The starting design was a 73-residue minibinder that lay against its target, a DUF306 domain-containing protein from Helicobacter, using a pair of strands and one helix.

Target sequence: MRVLWVLLFGLMCSVLNASESLLGVSAYTLAKVGRFEVESMQLGEYEIIVPYEVENAFLSFAGSQVNGIVGCNSFFAPYQAQGGGKVLVVGAGGLTRKMCASSIESNIEAIFAKNFYGRFIVQGSDELIELVGDNGFRIRLVPSLSLEP

Starting binder sequence: GEDDEPGPFEVLFIDPERGELFEVPFPMPIKDDEDFPEFVELMEAALRERGVDPEKFAPVFRQLFLALLEEAQ

The two are predicted to dock like this:
């Protein structure tokens, strides 16, 4: 009985001792920072840098839901951290369906909507976070430096 | 006739388990908060028709509704 308690505490401490990952980025970094600009996406070898002409390309991580506009429509999905924050899981999402003002916005949005779901490895730095999907999709996020009035 | 339904609202759902996107048309505009129960019923019915458990998408119904309501104003 005492040995089992020590093992249980050891397992819980190991999960809590993921503090060494606090020197790098994690899914908890997303929630702490809150809002990010989408800098680029990648499909296999195909890199898509979001042009400055796309007025809205952001994601906000608030509570247990990620939301944003990557193009022109509003996106919403639940998310959760797994693996001590090494993994982000984006659940079943929804998107509004208005016509975008430009084909550039529509194309960016389509790439995003078709690929931003499921399991992602969180990596990179505090200045550039990369979410690496299982299907060759990657999305690169830069913290928004929004000034609050 | 001449009263063909205008395309009211459309919502796109993203189903990770099926790896697909699908559209759900909304036959009436959203006018105020009181439309939320009907919005949910229509979304759930459409999801069930596609063999998808509506509880999977339930977490996003409120925010989708509020976004559509804001667009209607």
């Amino acid at each position: 009985m005492r040995v089992l308690w020590v093992l249980l505490f050891g397992l819980m401490c190991s999960v809590l001792n993921a503090s060494e990952s606090l020197l790098g980025v994690s899914a908890y970094t997303l929630a702490k920072v809150g809002r990010f600009e989408v800098e680029s996406m990648q499909l296999g070898e195909y890199e898509i840098i979001v042009p400055y002409e796309v007025e809205n390309a952001f994601l906000s991580f608030a509570g247990s839901q990620v939301n944003g506009i990557v193009g022109c429509n509003s996106f919403f999905a639940p998310y959760q951290a797994q693996g001590g924050g090494k993994v982000l899981v984006v659940g079943a999402g929804g998107l509004t369906r208005k016509m975008c003002a430009s084909s550039i916005e529509s194309n960016i949005e389509a790439i995003f909507a078709k690929n931003f779901y499921g399991r992602f490895i969180v990596q990179g730095s505090d200045e550039l976070i990369e979410l690496v999907g299982d299907n060759g999709f990657r999305i690169r996020l830069v913290p928004s430096l929004s000034l609050e009035p | 006739g001449e009263d063909d339904e205008p395309g009211p609202f459309e919502v796109l759902f993203i189903d990770p388990e099926r790896g697909e996107l699908f559209e759900v048309p909304f036959p009436m505009p959203i006018k105020d908060d009181e439309d939320f129960p009907e919005f949910v019923e229509l979304m759930e019915a459409a999801l069930r028709e596609r063999g998808v458990d509506p509880e999977k998408f339930a977490p996003v119904f409120r925010q989708l509704f509020l976004a559509l309501l804001e667009e209607a104003q």

The binder's first strand ran alongside a stretch of the target, with Glu10, Leu12 and Ile14 forming backbone hydrogen bonds to the target's Arg97, Leu95 and Gly93, respectively. In the loop that followed, Pro16 rested against the target's Gly91, Ala92 and Tyr117. From the second strand, Leu21 reached the target's Ala113 and Lys114, and Glu23 formed a salt bridge with its Arg97. The binder's second helix covered the adjoining surface, with Val60, Gln63, Leu64 and Ala67 gathered around the target's Phe76.

All structures and binding changes described here were computed from modelled interfaces, and none was measured. Each round made one substitution in the parent sequence, meaning the best design found up to that point.

## Round 1: L64E

Owing to L64E, the complex was predicted to weaken greatly. Leu64, on the binder's second helix, had lain against the target's Phe76, Gly94 and Leu95. With glutamate there, the variant could not be placed reliably on the target, so its contacts are unknown. A charged group is costly to remove from water, and this largely nonpolar patch probably offered little in return. Leu64 was retained.

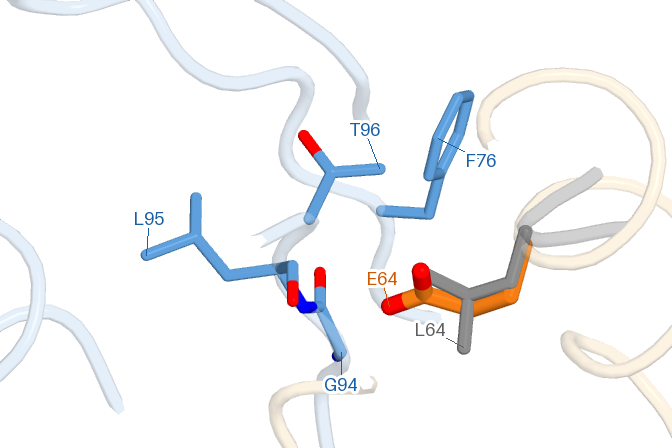
L64E, laid onto the parent's pose near the target's Phe76, Gly94, Leu95 and Thr96, with the old side chain in gray, the new one in orange and the target's residues in blue. These views use one predicted model apiece and draw its polar contacts as dashes; a bond that most other predictions lack is treated as absent in the text.

## Round 2: L64M

Adding L64M to the binder made predicted binding much weaker. Methionine still met the target's Phe76 and Gly94 but lost Leu95, while elsewhere the binder's Glu23 settled against the target's Arg97. Methionine is nonpolar and close to leucine in size, but it is unbranched and more flexible. The result suggested that the site required a particular shape as well as hydrophobicity, and the substitution was dropped.

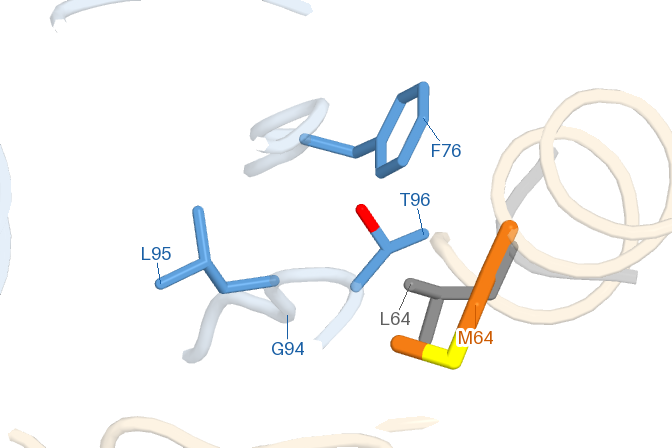
L64M beside the target's Phe76, Gly94, Leu95 and Thr96.

## Round 3: E23L

In the modelled complex, the E23L variant bound about as favorably as the parent sequence. On the binder's second strand, the salt bridge from Glu23 to the target's Arg97 gave way to a simple contact between leucine and the same arginine. The binder's Ile14 also stopped nestling against the target's Gly93. Salt bridges near solvent often contribute little, because both partners are well hydrated when apart, which may explain the even exchange. Glu23 stayed.

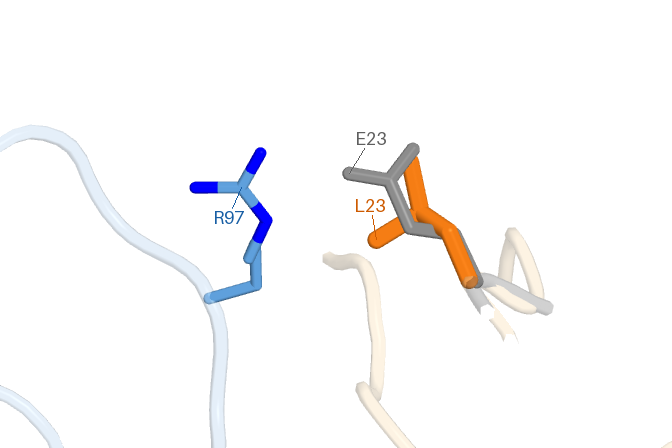
E23L next to the target's Arg97.

## Round 4: L64Y

With L64Y, computed binding came out far weaker than for the parent sequence. Tyrosine kept leucine's contacts with the target's Phe76, Gly94 and Leu95, reached Thr96, and formed a hydrogen bond to the Leu95 backbone. The binder's Glu71 also gained a hydrogen bond to the target's Thr96.

The losses lay elsewhere. The binder's Glu10 gave up its backbone hydrogen bond to Arg97, its Phe57 left Gly93, and its Leu68 left Thr96. The larger ring seems to have made room for itself by disturbing the surrounding interface, so added local contacts were a poor guide to the overall fit. Leucine remained at position 64.

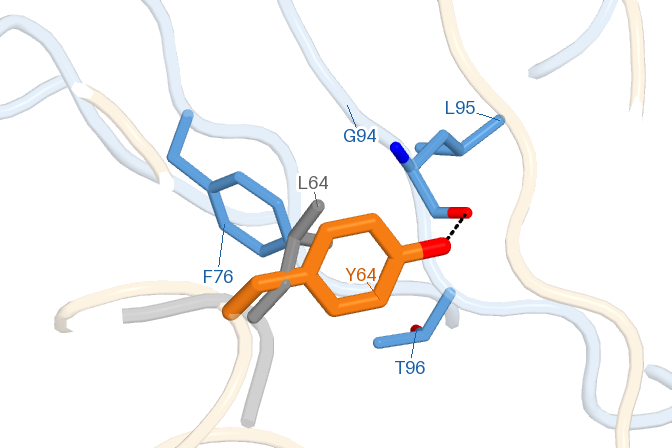
L64Y among the target's Phe76, Gly94, Leu95 and Thr96.

## Round 5: E71Q

The binder was changed by E71Q, with no net effect on predicted binding. Glu71, near the end of the second helix, had only grazed the target's Thr96 and Lys98. Glutamine formed a hydrogen bond to Thr96 and lay against Lys98, but it also removed a negative charge from the vicinity of that lysine. These effects may have cancelled, or both may have been small. The substitution was not carried forward.

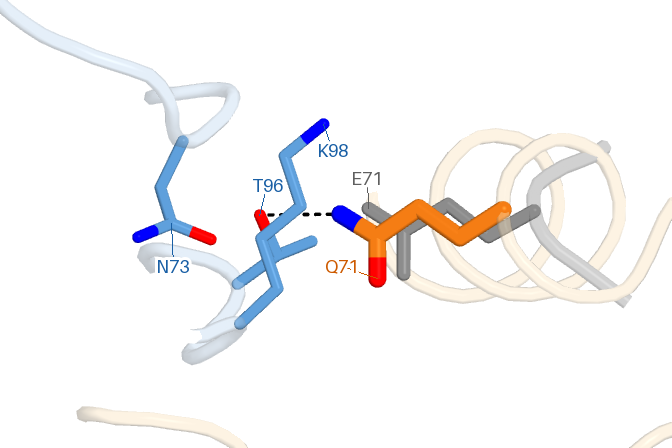
E71Q near the target's Asn73, Thr96 and Lys98.

## Round 6: P59S

In this binder, P59S left predicted binding essentially unaltered. Pro59, in the second helix, formed a hydrogen bond to the target's Gln65 through its backbone, and serine did the same. A bond made by the main chain can survive a change of side chain, which probably accounted for the tolerance. The parent sequence kept Pro59.

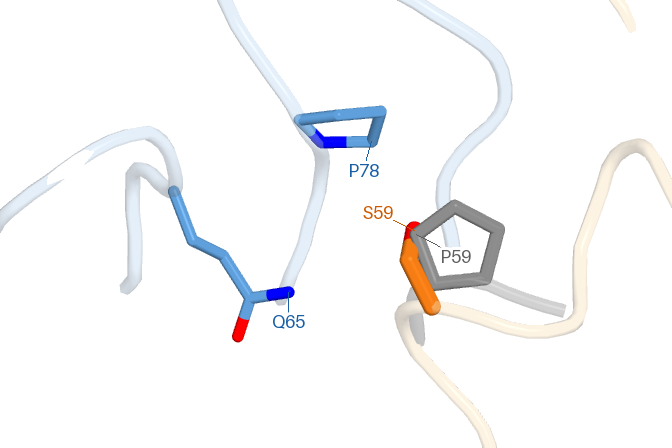
P59S with the target's Gln65 and Pro78.

## Round 7: P16Q

Owing to P16Q, the modelled complex weakened sharply. Pro16, in the loop between the binder's strands, had fitted against the target's Gly91, Ala92 and Tyr117. Glutamine kept Ala92 and Tyr117 but lost Gly91, and the binder's nearby Ile14 lost contact with the target's Phe75. Proline both restricts the backbone and presents a compact ring, so replacing it may have loosened the loop and the adjoining strand. The substitution was discarded.

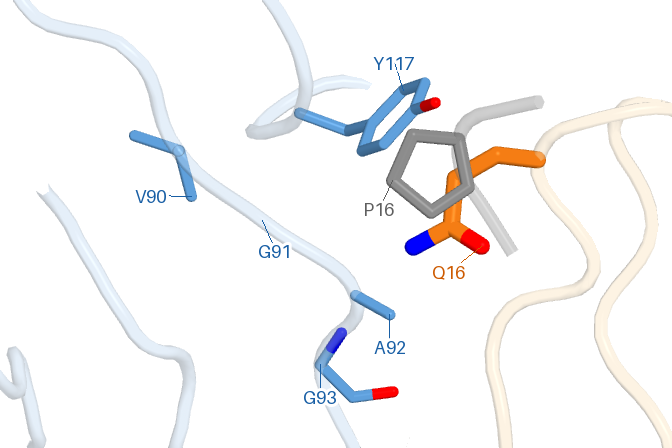
P16Q beside the target's Val90, Gly91, Ala92, Gly93 and Tyr117.

## Round 8: G19R

Adding G19R to the binder made predicted binding tighter. Gly19, on the second strand, had made only glancing contact with the target's Tyr117. Arginine brushed both Tyr117 and Asn135. Its long side chain can lie along an aromatic ring while leaving the charge in water, although contacts this light did not firmly explain the gain. The G19R variant became the parent sequence.

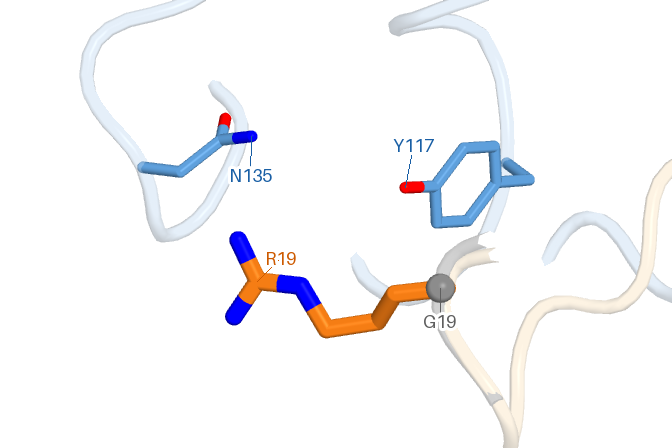
G19R near the target's Tyr117 and Asn135.

## Round 9: E55D

In the modelled complex, the E55D variant bound about as well as the new parent sequence. Position 55 lay in the binder's second helix, and neither residue made lasting contact with the target. Shortening the side chain while keeping its charge evidently changed little that mattered to the interface. Glu55 was kept.

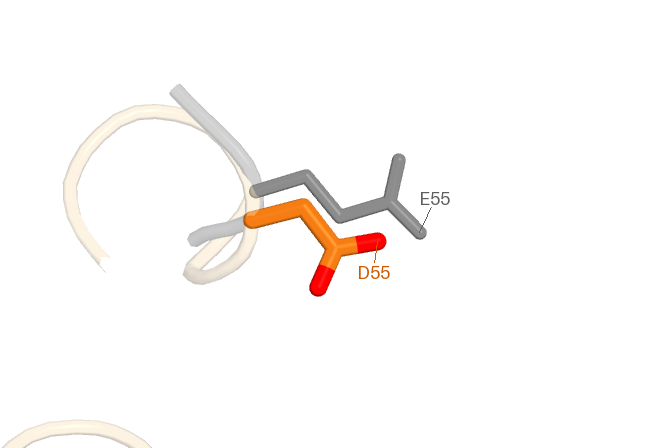
E55D, with no target residue close enough to be drawn.

## Round 10: L21V

With L21V, predicted binding came out about equal to that of the parent sequence. Leu21, on the binder's second strand, had touched the target's Ala113 and Lys114, whereas the shorter valine reached only Lys114. The Ala113 contact may have been minor, or valine's preference for strands may have compensated for its loss. Leu21 remained in place.

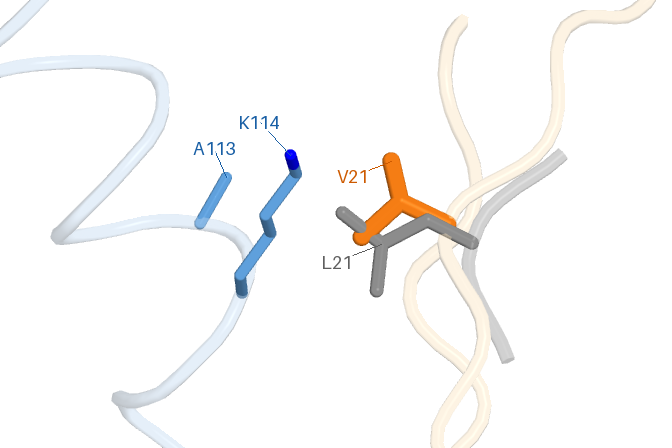
L21V beside the target's Ala113 and Lys114.

## Round 11: F13V

The binder was changed by F13V, and a large impairment of predicted binding followed. Phe13 had only skimmed the target's Gly93 and Gly94, and valine skimmed Gly93 alone. So small a change in contact did not explain the result. Phe13 sat in the first strand between Leu12 and Ile14, both hydrogen bonded to the target, and its ring may have supported that strand from within the binder. Phenylalanine was retained.

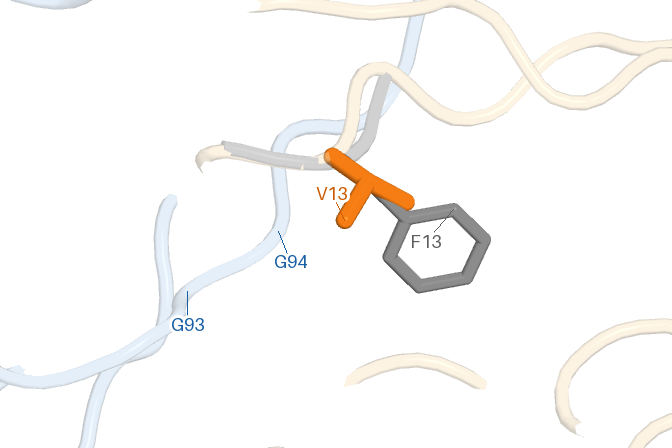
F13V near the target's Gly93 and Gly94.

## Round 12: P16L

In this binder, P16L greatly reduced predicted binding. Where proline had met the target's Gly91, Ala92 and Tyr117, the leucine variant gave no trustworthy arrangement from which to read contacts. A nonpolar replacement had now fared poorly, as the polar glutamine had. Together they suggested that the loop depended on proline's compact shape or backbone constraint, and Pro16 stayed.

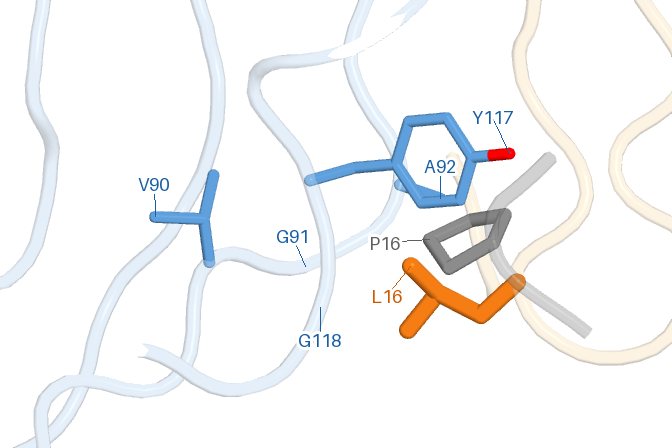
P16L with the target's Val90, Gly91, Ala92, Tyr117 and Gly118.

## Round 13: L42I

Owing to L42I, the complex was predicted to strengthen. Position 42 lay in the binder's first helix, and neither leucine nor isoleucine made sustained contact with the target, so the contacts offered no explanation. Moving the side chain's branch closer to the backbone may have adjusted the binder's internal packing. This variant, carrying both G19R and L42I, became the parent sequence.

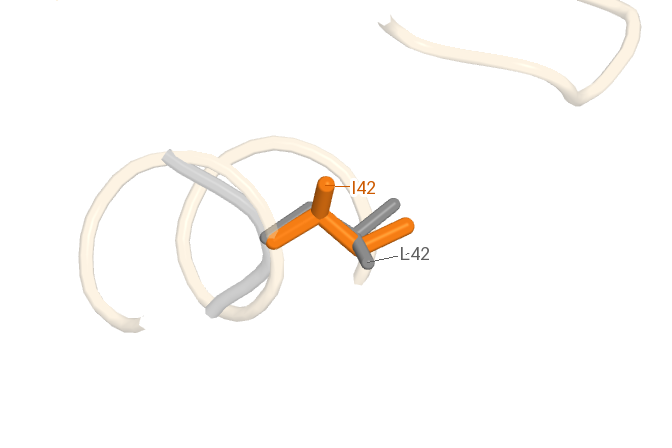
L42I, with no target residue near enough to be shown.

## Round 14: E10K

Adding E10K to the binder made no appreciable difference to predicted binding. Like glutamate, lysine on the first strand kept the backbone hydrogen bond to the target's Arg97 and lay against that residue. Reversing a charge next to an arginine might have been costly, so the tolerance suggested that this position worked mainly through its backbone. Glu10 was kept.

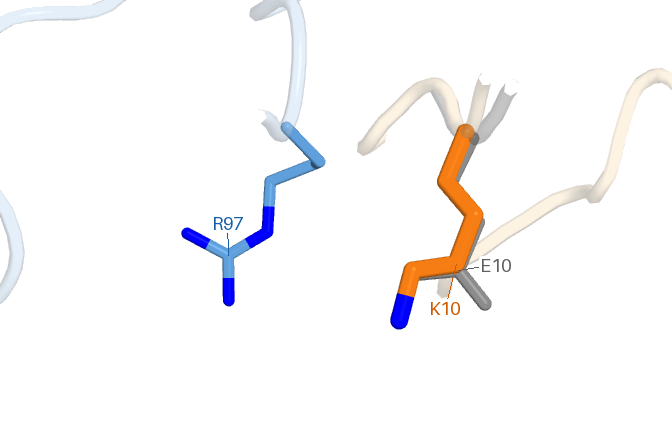
E10K alongside the target's Arg97.

## Round 15: R19K

In the modelled complex, the R19K variant bound about as favorably as the parent sequence. In the current parent, the binder's Arg19 rested against the target's Tyr117, and lysine did likewise. Both residues offer a long hydrocarbon stem with a positive tip, so the earlier gain over glycine apparently did not require arginine's particular head group. Arg19 was retained.

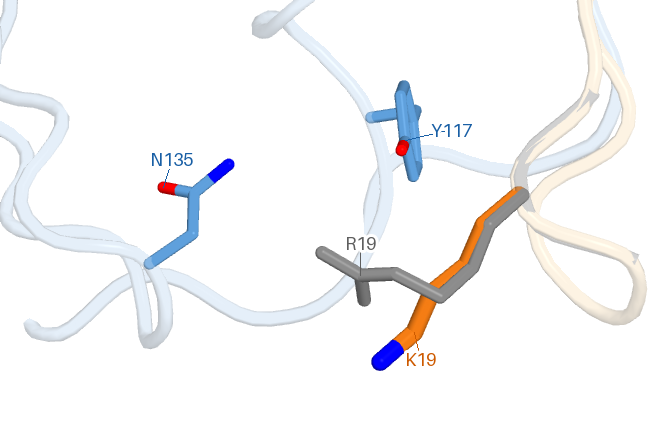
R19K near the target's Tyr117 and Asn135.

## Round 16: L68K

With L68K, computed binding came out weaker than for the parent sequence. Leu68, on the binder's second helix, lay against the target's Thr96, and lysine preserved that contact, so no lost partner accounted for the decline. Lysine may have covered the threonine less snugly, or its charge may have been unwelcome near the target's Arg97. The substitution was not adopted.

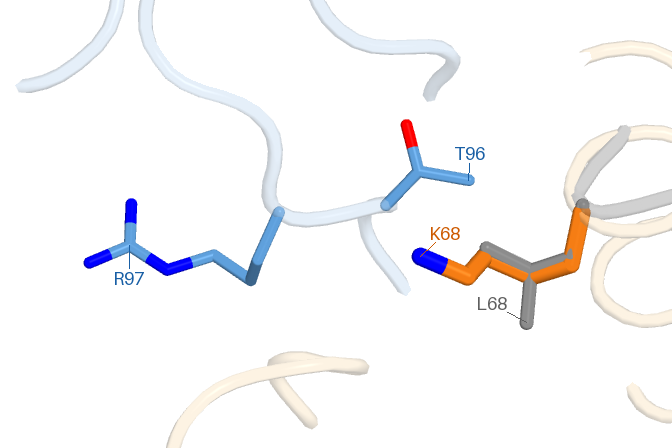
L68K beside the target's Thr96 and Arg97.

## Round 17: Q63M

The binder was changed by Q63M, with no net effect on modelled binding. Glutamine and methionine, at this position on the second helix, each lay against the target's Phe76. They are similar in length, and the result suggested that polarity mattered little on this side of the ring. Gln63 stayed.

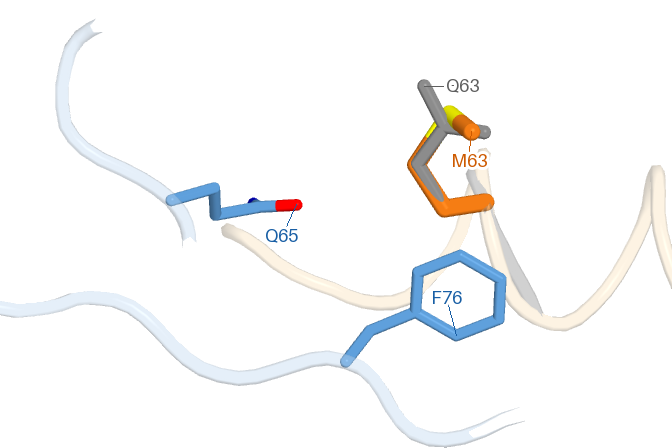
Q63M with the target's Gln65 and Phe76.

## Round 18: L12E

In this binder, L12E did not noticeably alter predicted binding. Glutamate on the first strand kept the backbone hydrogen bond to the target's Leu95 and the contact with Arg97, but lost leucine's nonpolar contact with Leu95. Attraction to the arginine may have offset that loss, although no salt bridge appeared. The same exchange had been severely penalized at position 64, which showed how much its cost depended on the surroundings. Leu12 was retained.

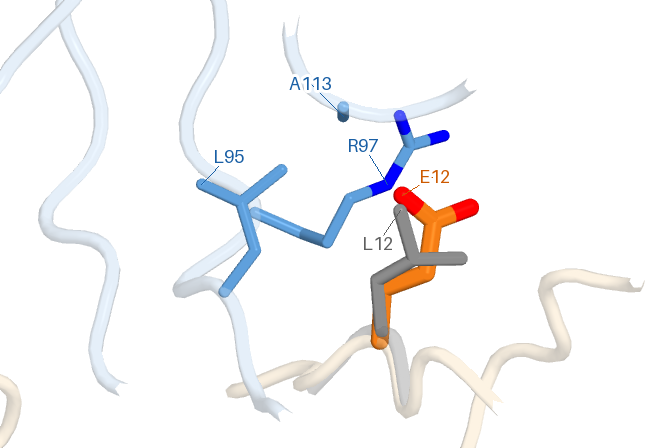
L12E near the target's Leu95, Arg97 and Ala113.

## The resulting design

The best design overall carried G19R and L42I. It was predicted to bind better than the starting design, and its interface was modelled with confidence.

Final binder sequence: GEDDEPGPFEVLFIDPERRELFEVPFPMPIKDDEDFPEFVEIMEAALRERGVDPEKFAPVFRQLFLALLEEAQ

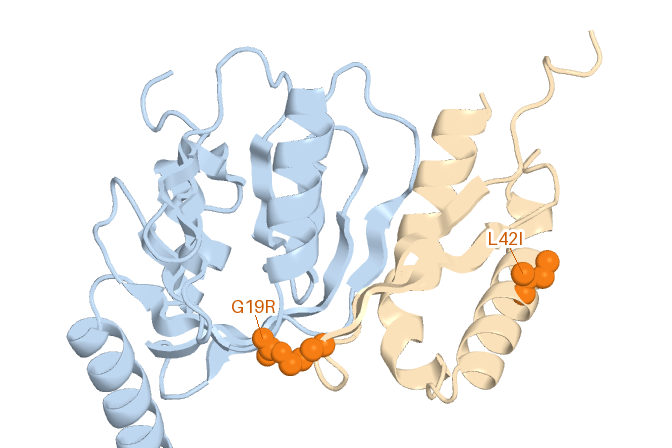
The whole final complex, with the target in pale blue, the binder in pale orange and the side chains that differ from the start as orange spheres.

The predictions favored a binder that paired a strand with the target's Gly93, Leu95 and Arg97 and laid a helix across Phe76. At binder position 64 they favored leucine over charged, unbranched or bulky aromatic alternatives. They also favored proline at 16, against the target's Gly91, Ala92 and Tyr117, and leucine over lysine at 68, against Thr96. At 19, a long, positively charged side chain beside the target's Tyr117 did better than glycine. Phenylalanine at 13 and isoleucine at 42 were preferred despite little or no target contact, possibly because they supported the binder's fold.

Binder positions 10, 12, 21, 23, 55, 59, 63 and 71 each tolerated the one replacement tried, while Ile14, Phe57 and Val60 sat in the interface but went untested. The changes to avoid, according to the predictions, were replacing Leu64 or Pro16, shrinking Phe13 and placing a lysine at 68.